# Reshaping a minibinder's interface with a STAS/SEC14 domain protein

The starting design is a 69-residue, three-helix minibinder that rests against a largely hydrophobic surface of its target, a STAS/SEC14 domain-containing protein from Pseudomonadota. All structures and binding effects here are computed, not measured.

Target sequence: MITTDHQPNLVSVAVFGEFTLADYKEFEEIVNYKVQFEGPVNLLFDLREMAGFTLDVAWEEIKFSRRHARDFRRIAVLTEDQWLTWSAWISQLFVEAEVLVFADETEARSWLEAAAEPAQ

Starting binder: GEQEVKEKIAQLTPEQKEALKEHIIDFIEDFLEWKENNGLEDTPEFRQLFLQSMLESVDKFVDEQLAQQ

Structure prediction before any mutation:
């Protein structure tokens, strides 16, 4: 199950329980819409309450990252899980955006906010 | 562990990083095909096996790439 929040130039997603393929497809639709309408966006990906994921979601994440390698400015991942931290570092290879892992939501949002100012 | 692998990845050339990306894609495709062909259940334990196997595969591949520098 996921919840989402809409902010200018930011997609905020929190995962609760199992992260399913249906949850991932919902997330993908939101990102596609925001990028199409607003251009590159920041992403806050809150995994602190995620109990698990399916392997087809992991595969969809890689395919999505390849399709949208240039669609993110910064990606903040909220987790204290060592394996998810490792997975976020691997994901860094597939996107041009900087990917950082945070334990604290306020720090993550502050870092993303610094990136919300486009080059002008 | 994973920190050591991350440090090795930082030493790769851009071309070697592209090769690593293709290796990861091939690994995931092969692993999912293997899972389907053997009717394996997608349990939390199996997902941990996937993550550990991918780390080991990446570590081995990166070691091989660095040896060619």
């Amino acid at each position: 199950m996921i919840t989402t929040d809409h902010q200018p130039n930011l997609v905020s997603v929190a995962v609760f329980g199992e992260f399913t393929l249906a949850d991932y497809k919902e997330f993908e639709e939101i990102v596609n819409y925001k990028v199409q309408f607003e251009g590159p966006v920041n992403l806050l990906f809150d995994l602190r309450e995620m109990a698990g994921f399916t392997l087809d979601v992991a595969w969809e994440e890689i395919k999505f990252s390849r399709r949208h390698a240039r669609d993110f400015r910064r990606i903040a991942v909220l987790t204290e899980d060592q394996w998810l931290t490792w997975s976020a570092w691997i994901s860094q290879l597939f996107v041009e955006a900087e990917v950082l892992v945070f334990a604290d939501e306020t720090e993550a949002r502050s870092w993303l906010e610094a990136a919300a100012e486009p080059a002008q | 562990g994973e920190q050591e692998v991350k440090e090795k990845i930082a030493q790769l050339t851009p071309e070697q990083k592209e090769a690593l990306k293709e290796h990861i894609i091939d690994f995931i495709e092969d692993f999912l095909e293997w899972k389907e062909n053997n009717g394996l259940e997608d349990t939390p334990e199996f997902r941990q096996l996937f993550l550990q196997s991918m780390l080991e595969s990446v570590d081995k591949f990166v070691d091989e790439q660095l040896a060619q520098q």

Helix 1 touches target Q82 and W89. Helix 2 runs from target L93 and F94 past W59 to L55, while helix 3 covers target F53, L55, W83 and W86. Each step mutates the incumbent, the best binder so far, and is judged against it.

## Step 1: Position 25

Flag on I to L at position 25: predicted affinity is about unchanged. Both isomers lie against target W59, R66 and F94, so branching seems unimportant at this helix 2 site. The incumbent stays.

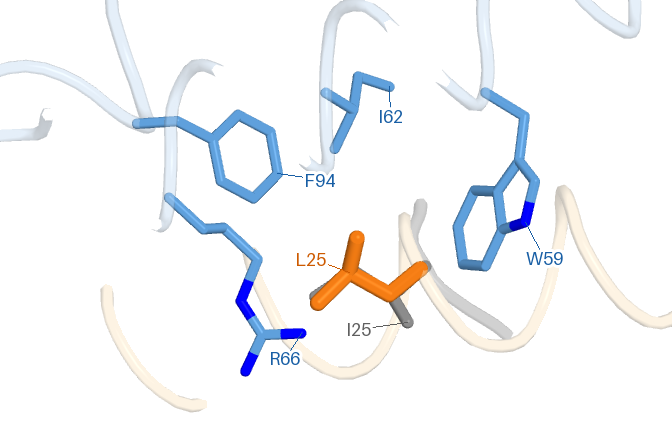
I to L at position 25, with the old side chain gray, the new one orange, and target W59, I62, R66 and F94 blue. Only one of the repeated predictions is pictured each time, with dashes for its possible hydrogen bonds; some don't hold up in repeat predictions, and the text doesn't count them.

## Step 2: Position 35

If the binder changes K to V at position 35, its complex is expected to form about as readily. Lysine on helix 2 leans on target L55, which the shorter valine only grazes, while binder I28 picks up target I62. Lysine is retained.

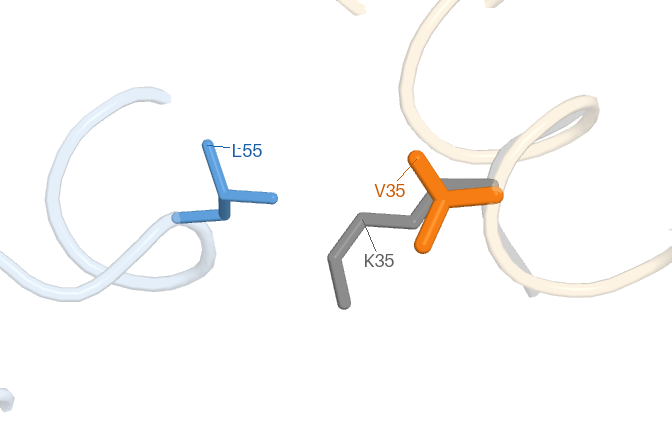
K to V at position 35, beside target L55.

## Step 3: Position 22

With E to W at position 22, predicted affinity stays roughly where it was. Glutamate on helix 2 has no lasting target contact, whereas tryptophan meets target R66. An added contact need not bring a benefit, and the mutation is dropped.

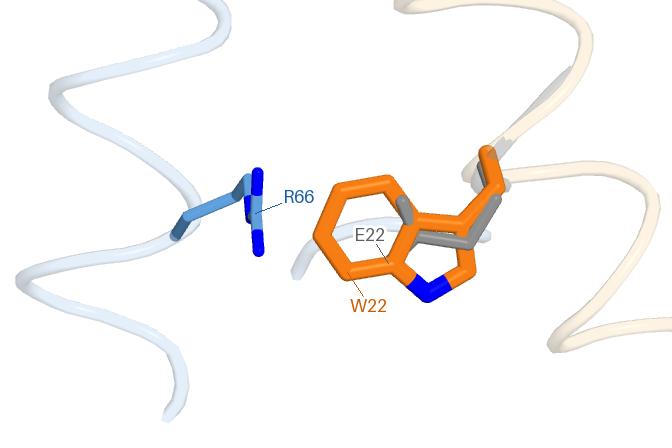
E to W at position 22, beside target R66.

## Step 4: Position 2

Flag on E to P at position 2: a predicted affinity gain. The start of helix 1 trades a hydrogen bond to target Q82 for contact with target W86. Proline is well tolerated in a helix's first turn, and its ring plausibly suits the flat indole. This variant becomes the incumbent.

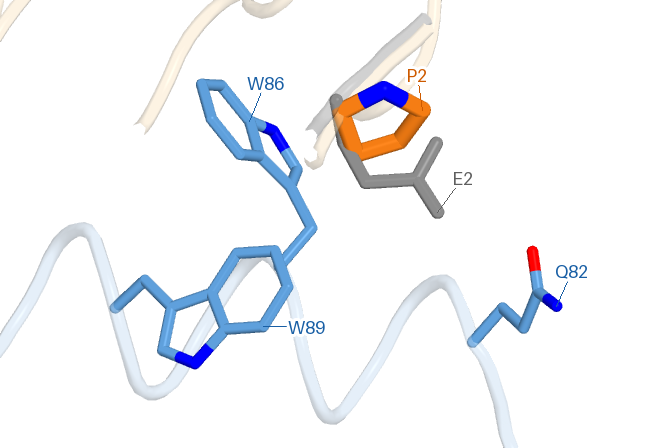
E to P at position 2, near target Q82, W86 and W89.

## Step 5: Positions 21 and 42

If the binder takes K to Q at position 21 and D to L at position 42, the complex is predicted to form less readily. On helix 2, glutamine keeps target F94 and replaces packing against target L93 with a hydrogen bond to its backbone. In the loop, leucine still touches target T54 and L55 but cannot make aspartate's bond to the latter's backbone.

Binder F46 also leaves target L55, and binder R47 loses its polar links to target E18 and F53. A disturbed loop may be responsible, though neither mutation is tested alone. Both are discarded.

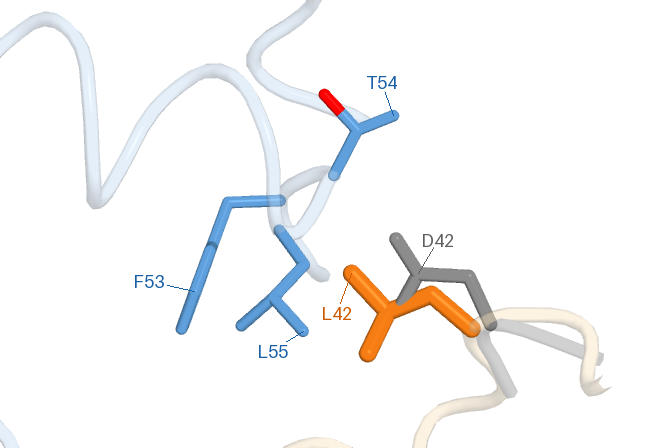
D to L at position 42, near target F53, T54 and L55.

## Step 6: Positions 32 and 51

With L to R at position 32 and L to S at position 51, computed affinity holds about level. Arginine on helix 2 keeps target L55 and W59 and adds a salt bridge to target D56. Serine on helix 3 still meets target W83, while binder R47 slips off target L55. Gains and losses may cancel, and the incumbent stands.

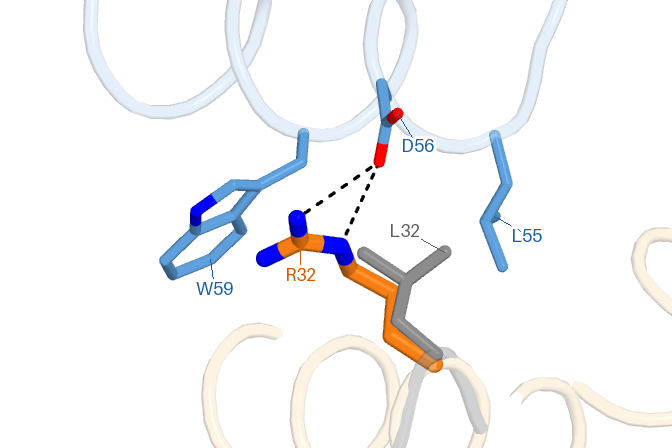
L to R at position 32, near target L55, D56 and W59.

## Step 7: Position 47

Flag on R to E at position 47: little predicted effect on affinity. A salt bridge from helix 3 to target E18 gives way to neighbouring like charges, and binder K35 loses target L55. Packing and a backbone hydrogen bond with target F53 persist, suggesting that the salt bridge contributes little. The mutation is not kept.

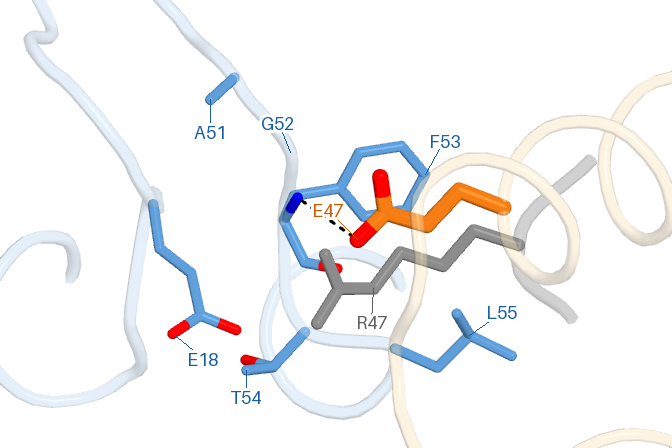
R to E at position 47, near target E18, G52, F53 and L55.

## Step 8: Position 54

If the binder changes M to Q at position 54, the modelled complex forms far more readily. Methionine on helix 3 merely brushes target W86 and I90, whereas glutamine hydrogen-bonds to W86. Tryptophan, though hydrophobic, carries a ring NH, and giving it a partner probably explains the gain. Q54 joins the incumbent.

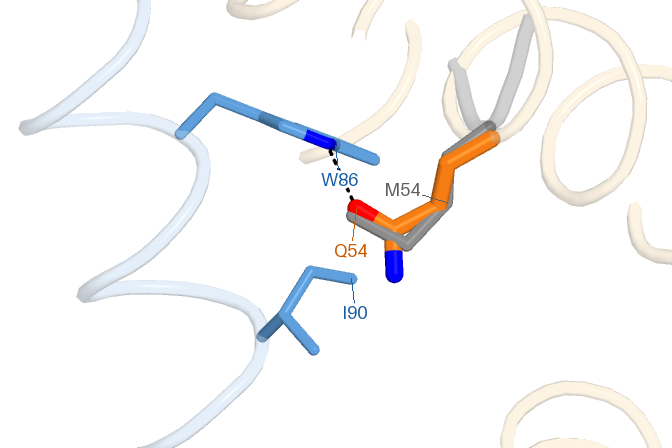
M to Q at position 54, near target W86 and I90.

## Step 9: Positions 2 and 54

With P to Y at position 2 and Q to F at position 54, predicted affinity falls sharply. Tyrosine touches target W89 as well as W86. Phenylalanine reaches target W89 and I90 but forfeits the hydrogen bond to W86. Among other shifts, binder L20 and K21 leave target L93. The missing bond is a likely cause, but tyrosine may share the blame. Neither mutation is kept.

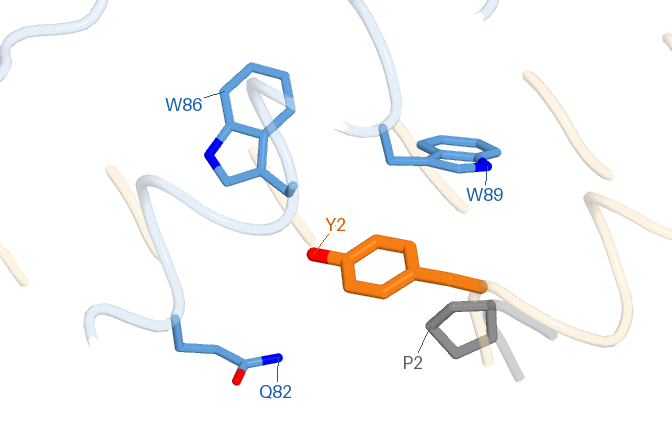
P to Y at position 2, near target Q82, W86 and W89, with the old binder overlaid on the new pose.

## Step 10: Position 28

Flag on I to M at position 28: a computed gain in affinity. This helix 2 residue keeps target W59 and exchanges target I62 for A58. Flexible, unbranched methionine may fit better into the space beside the small alanine. M28 is carried forward.

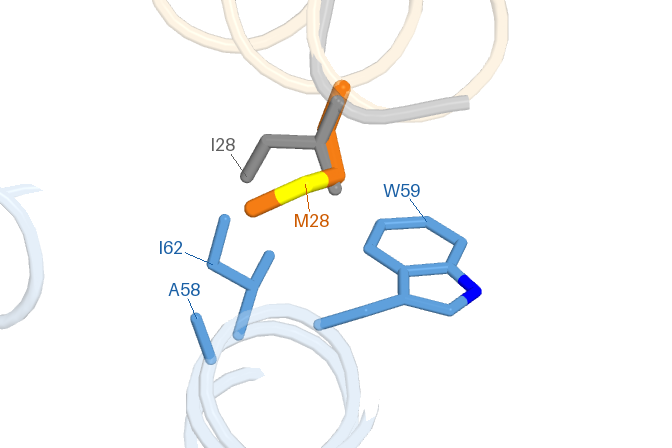
I to M at position 28, near target A58, W59 and I62.

## Step 11: Positions 6 and 55

If the binder takes K to E at position 6 and L to K at position 55, the complex is expected to form less readily. Position 6 still touches target W89, and position 55 still touches target W83 and W86, but binder P2 moves from target W86 to T85. Placing lysine's charge against two tryptophans may be costly, although the paired mutations leave this uncertain. The incumbent remains.

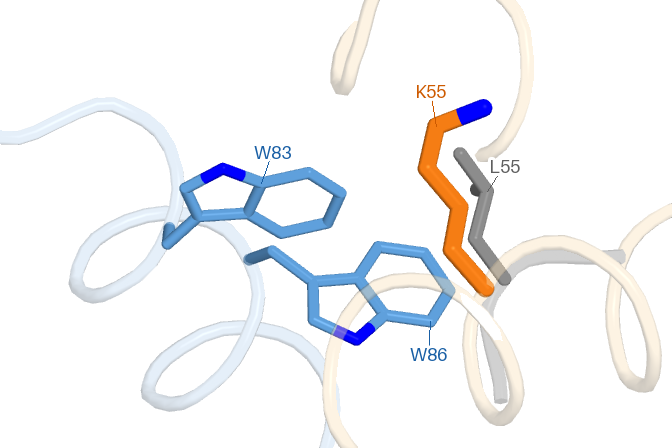
L to K at binder position 55, near target W83 and W86.

## Step 12: Position 2

With P to M at position 2, modelled affinity hardly moves. Methionine keeps proline's current contacts with target W83 and W86 and adds target Q82. Either nonpolar side chain apparently serves, and proline stays.

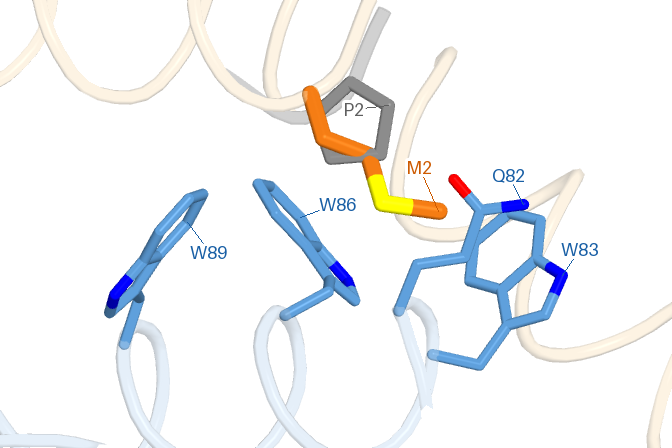
P to M at position 2, near target Q82, W83, W86 and W89.

## Step 13: Positions 28 and 46

Flag on M to R at position 28 with F to Y at position 46: a large predicted affinity loss. Arginine trades target W59 for I62, bonds to the backbone of target A58 and forms a salt bridge with target E61. Tyrosine on helix 3 only skims target L55, where phenylalanine sat closely, and binder Q54 loses its bond to target W86. The new polar contacts may not repay putting a charge in a hydrophobic patch, but neither mutation is isolated. Both are rejected.

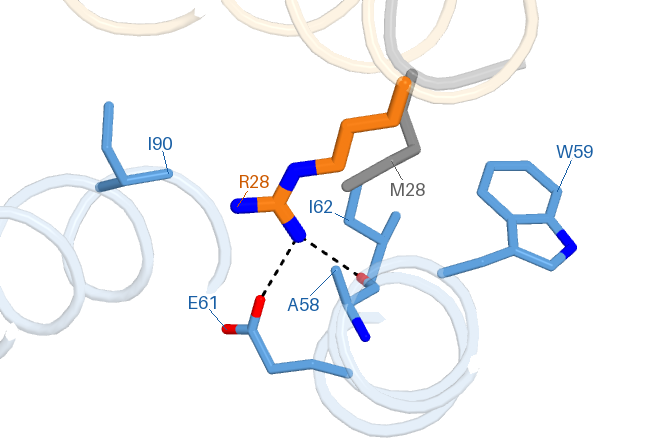
M to R at position 28, near target A58, W59, E61 and I62.

## Step 14: Position 50

If the binder changes F to N at position 50, the complex is predicted to form less readily. Both residues reach target L55 from helix 3, but a small amide probably covers leucine less well than a phenyl ring does. Binder R47 also loses its hydrogen bond to target F53. Phenylalanine stays.

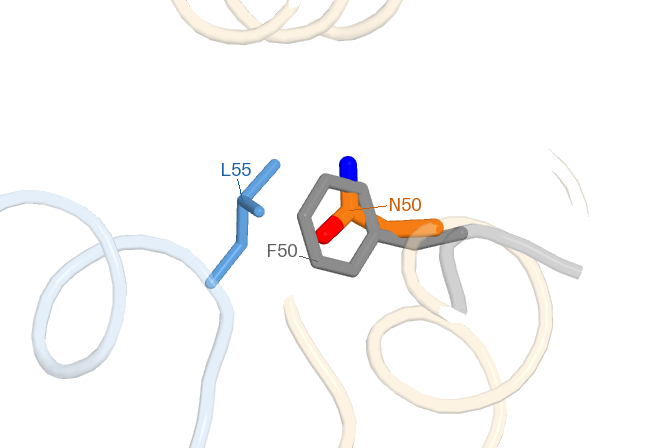
F to N at position 50, beside target L55.

## Step 15: Positions 47 and 51

With R to I at position 47 and L to F at position 51, predicted affinity rises. Isoleucine gives up the backbone hydrogen bond to target F53 but still lies against target F53 and L55. Phenylalanine, like leucine, contacts target F53 and W83. Fuller nonpolar packing along helix 3 may explain the gain, which belongs to the pair. Both enter the incumbent.

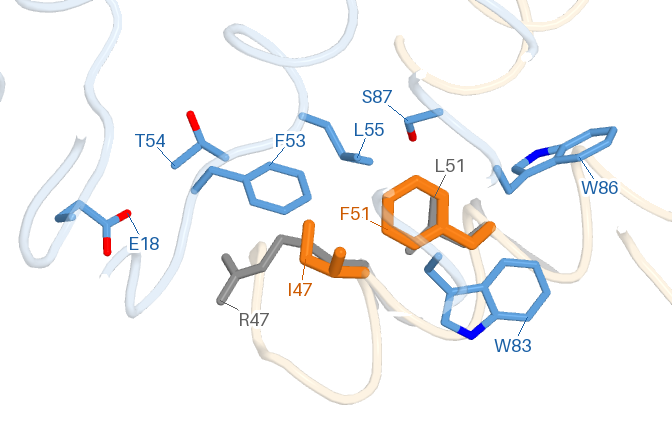
R to I at position 47 and L to F at position 51, near target E18, F53, L55 and W83.

## Step 16: Position 32

Flag on L to Q at position 32: no clear change in predicted affinity. Glutamine keeps target L55 but loses target W59. Binder K35 gains packing against that leucine as binder D42 and I47 lose it. The position seems tolerant, and the incumbent holds.

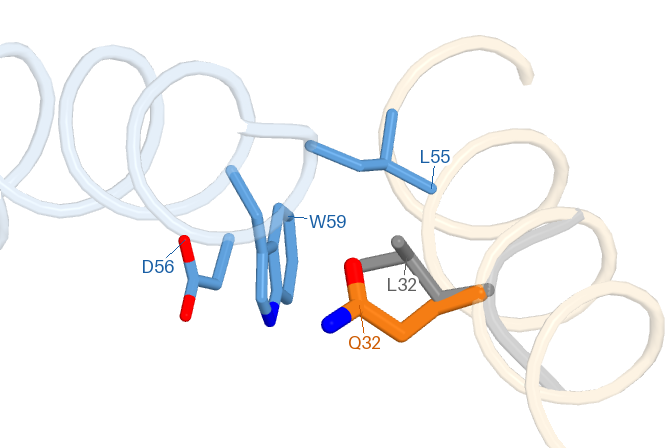
L to Q at position 32, near target L55, D56 and W59.

## The final design and what the target wants

The best design is the incumbent from step 15, carrying P2, M28, I47, F51 and Q54. It is predicted to bind far better than the start, with a confidently modelled interface.

Final binder: GPQEVKEKIAQLTPEQKEALKEHIIDFMEDFLEWKENNGLEDTPEFIQLFFQSQLESVDKFVDEQLAQQ

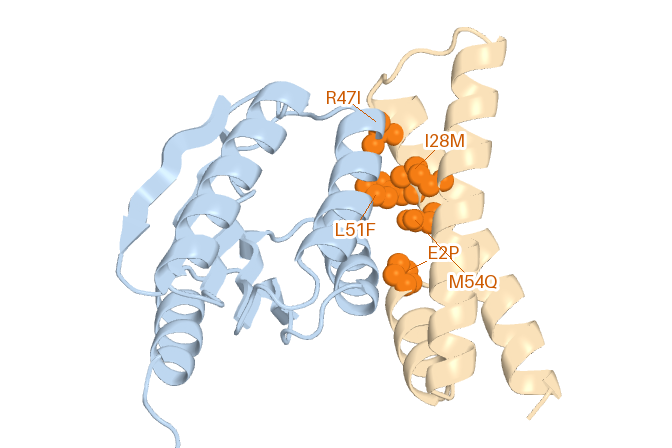
The final complex, with the target pale blue, the binder pale orange and the mutated side chains as orange spheres.

The predictions favor a hydrophobic binder face with a well-placed polar group: glutamine at position 54, hydrogen-bonded to target W86. Around it, they prefer proline or methionine at position 2 against target W83 and W86, methionine at 28 beside target A58 and W59, and phenylalanine at 50 on target L55. Isoleucine at 47 and phenylalanine at 51 together suit the patch around target F53. Binder positions 22, 25, 32 and 35 tolerate the substitutions tried.

The predictions argue against a small polar residue at binder position 50. Less certainly, since the evidence comes from paired mutations, they discourage positive charge at binder positions 28 and 55 and loss of the hydrogen bonds made by binder D42 and Q54. Added salt bridges show no predicted benefit in these variants, so nonpolar packing should not be sacrificed for them.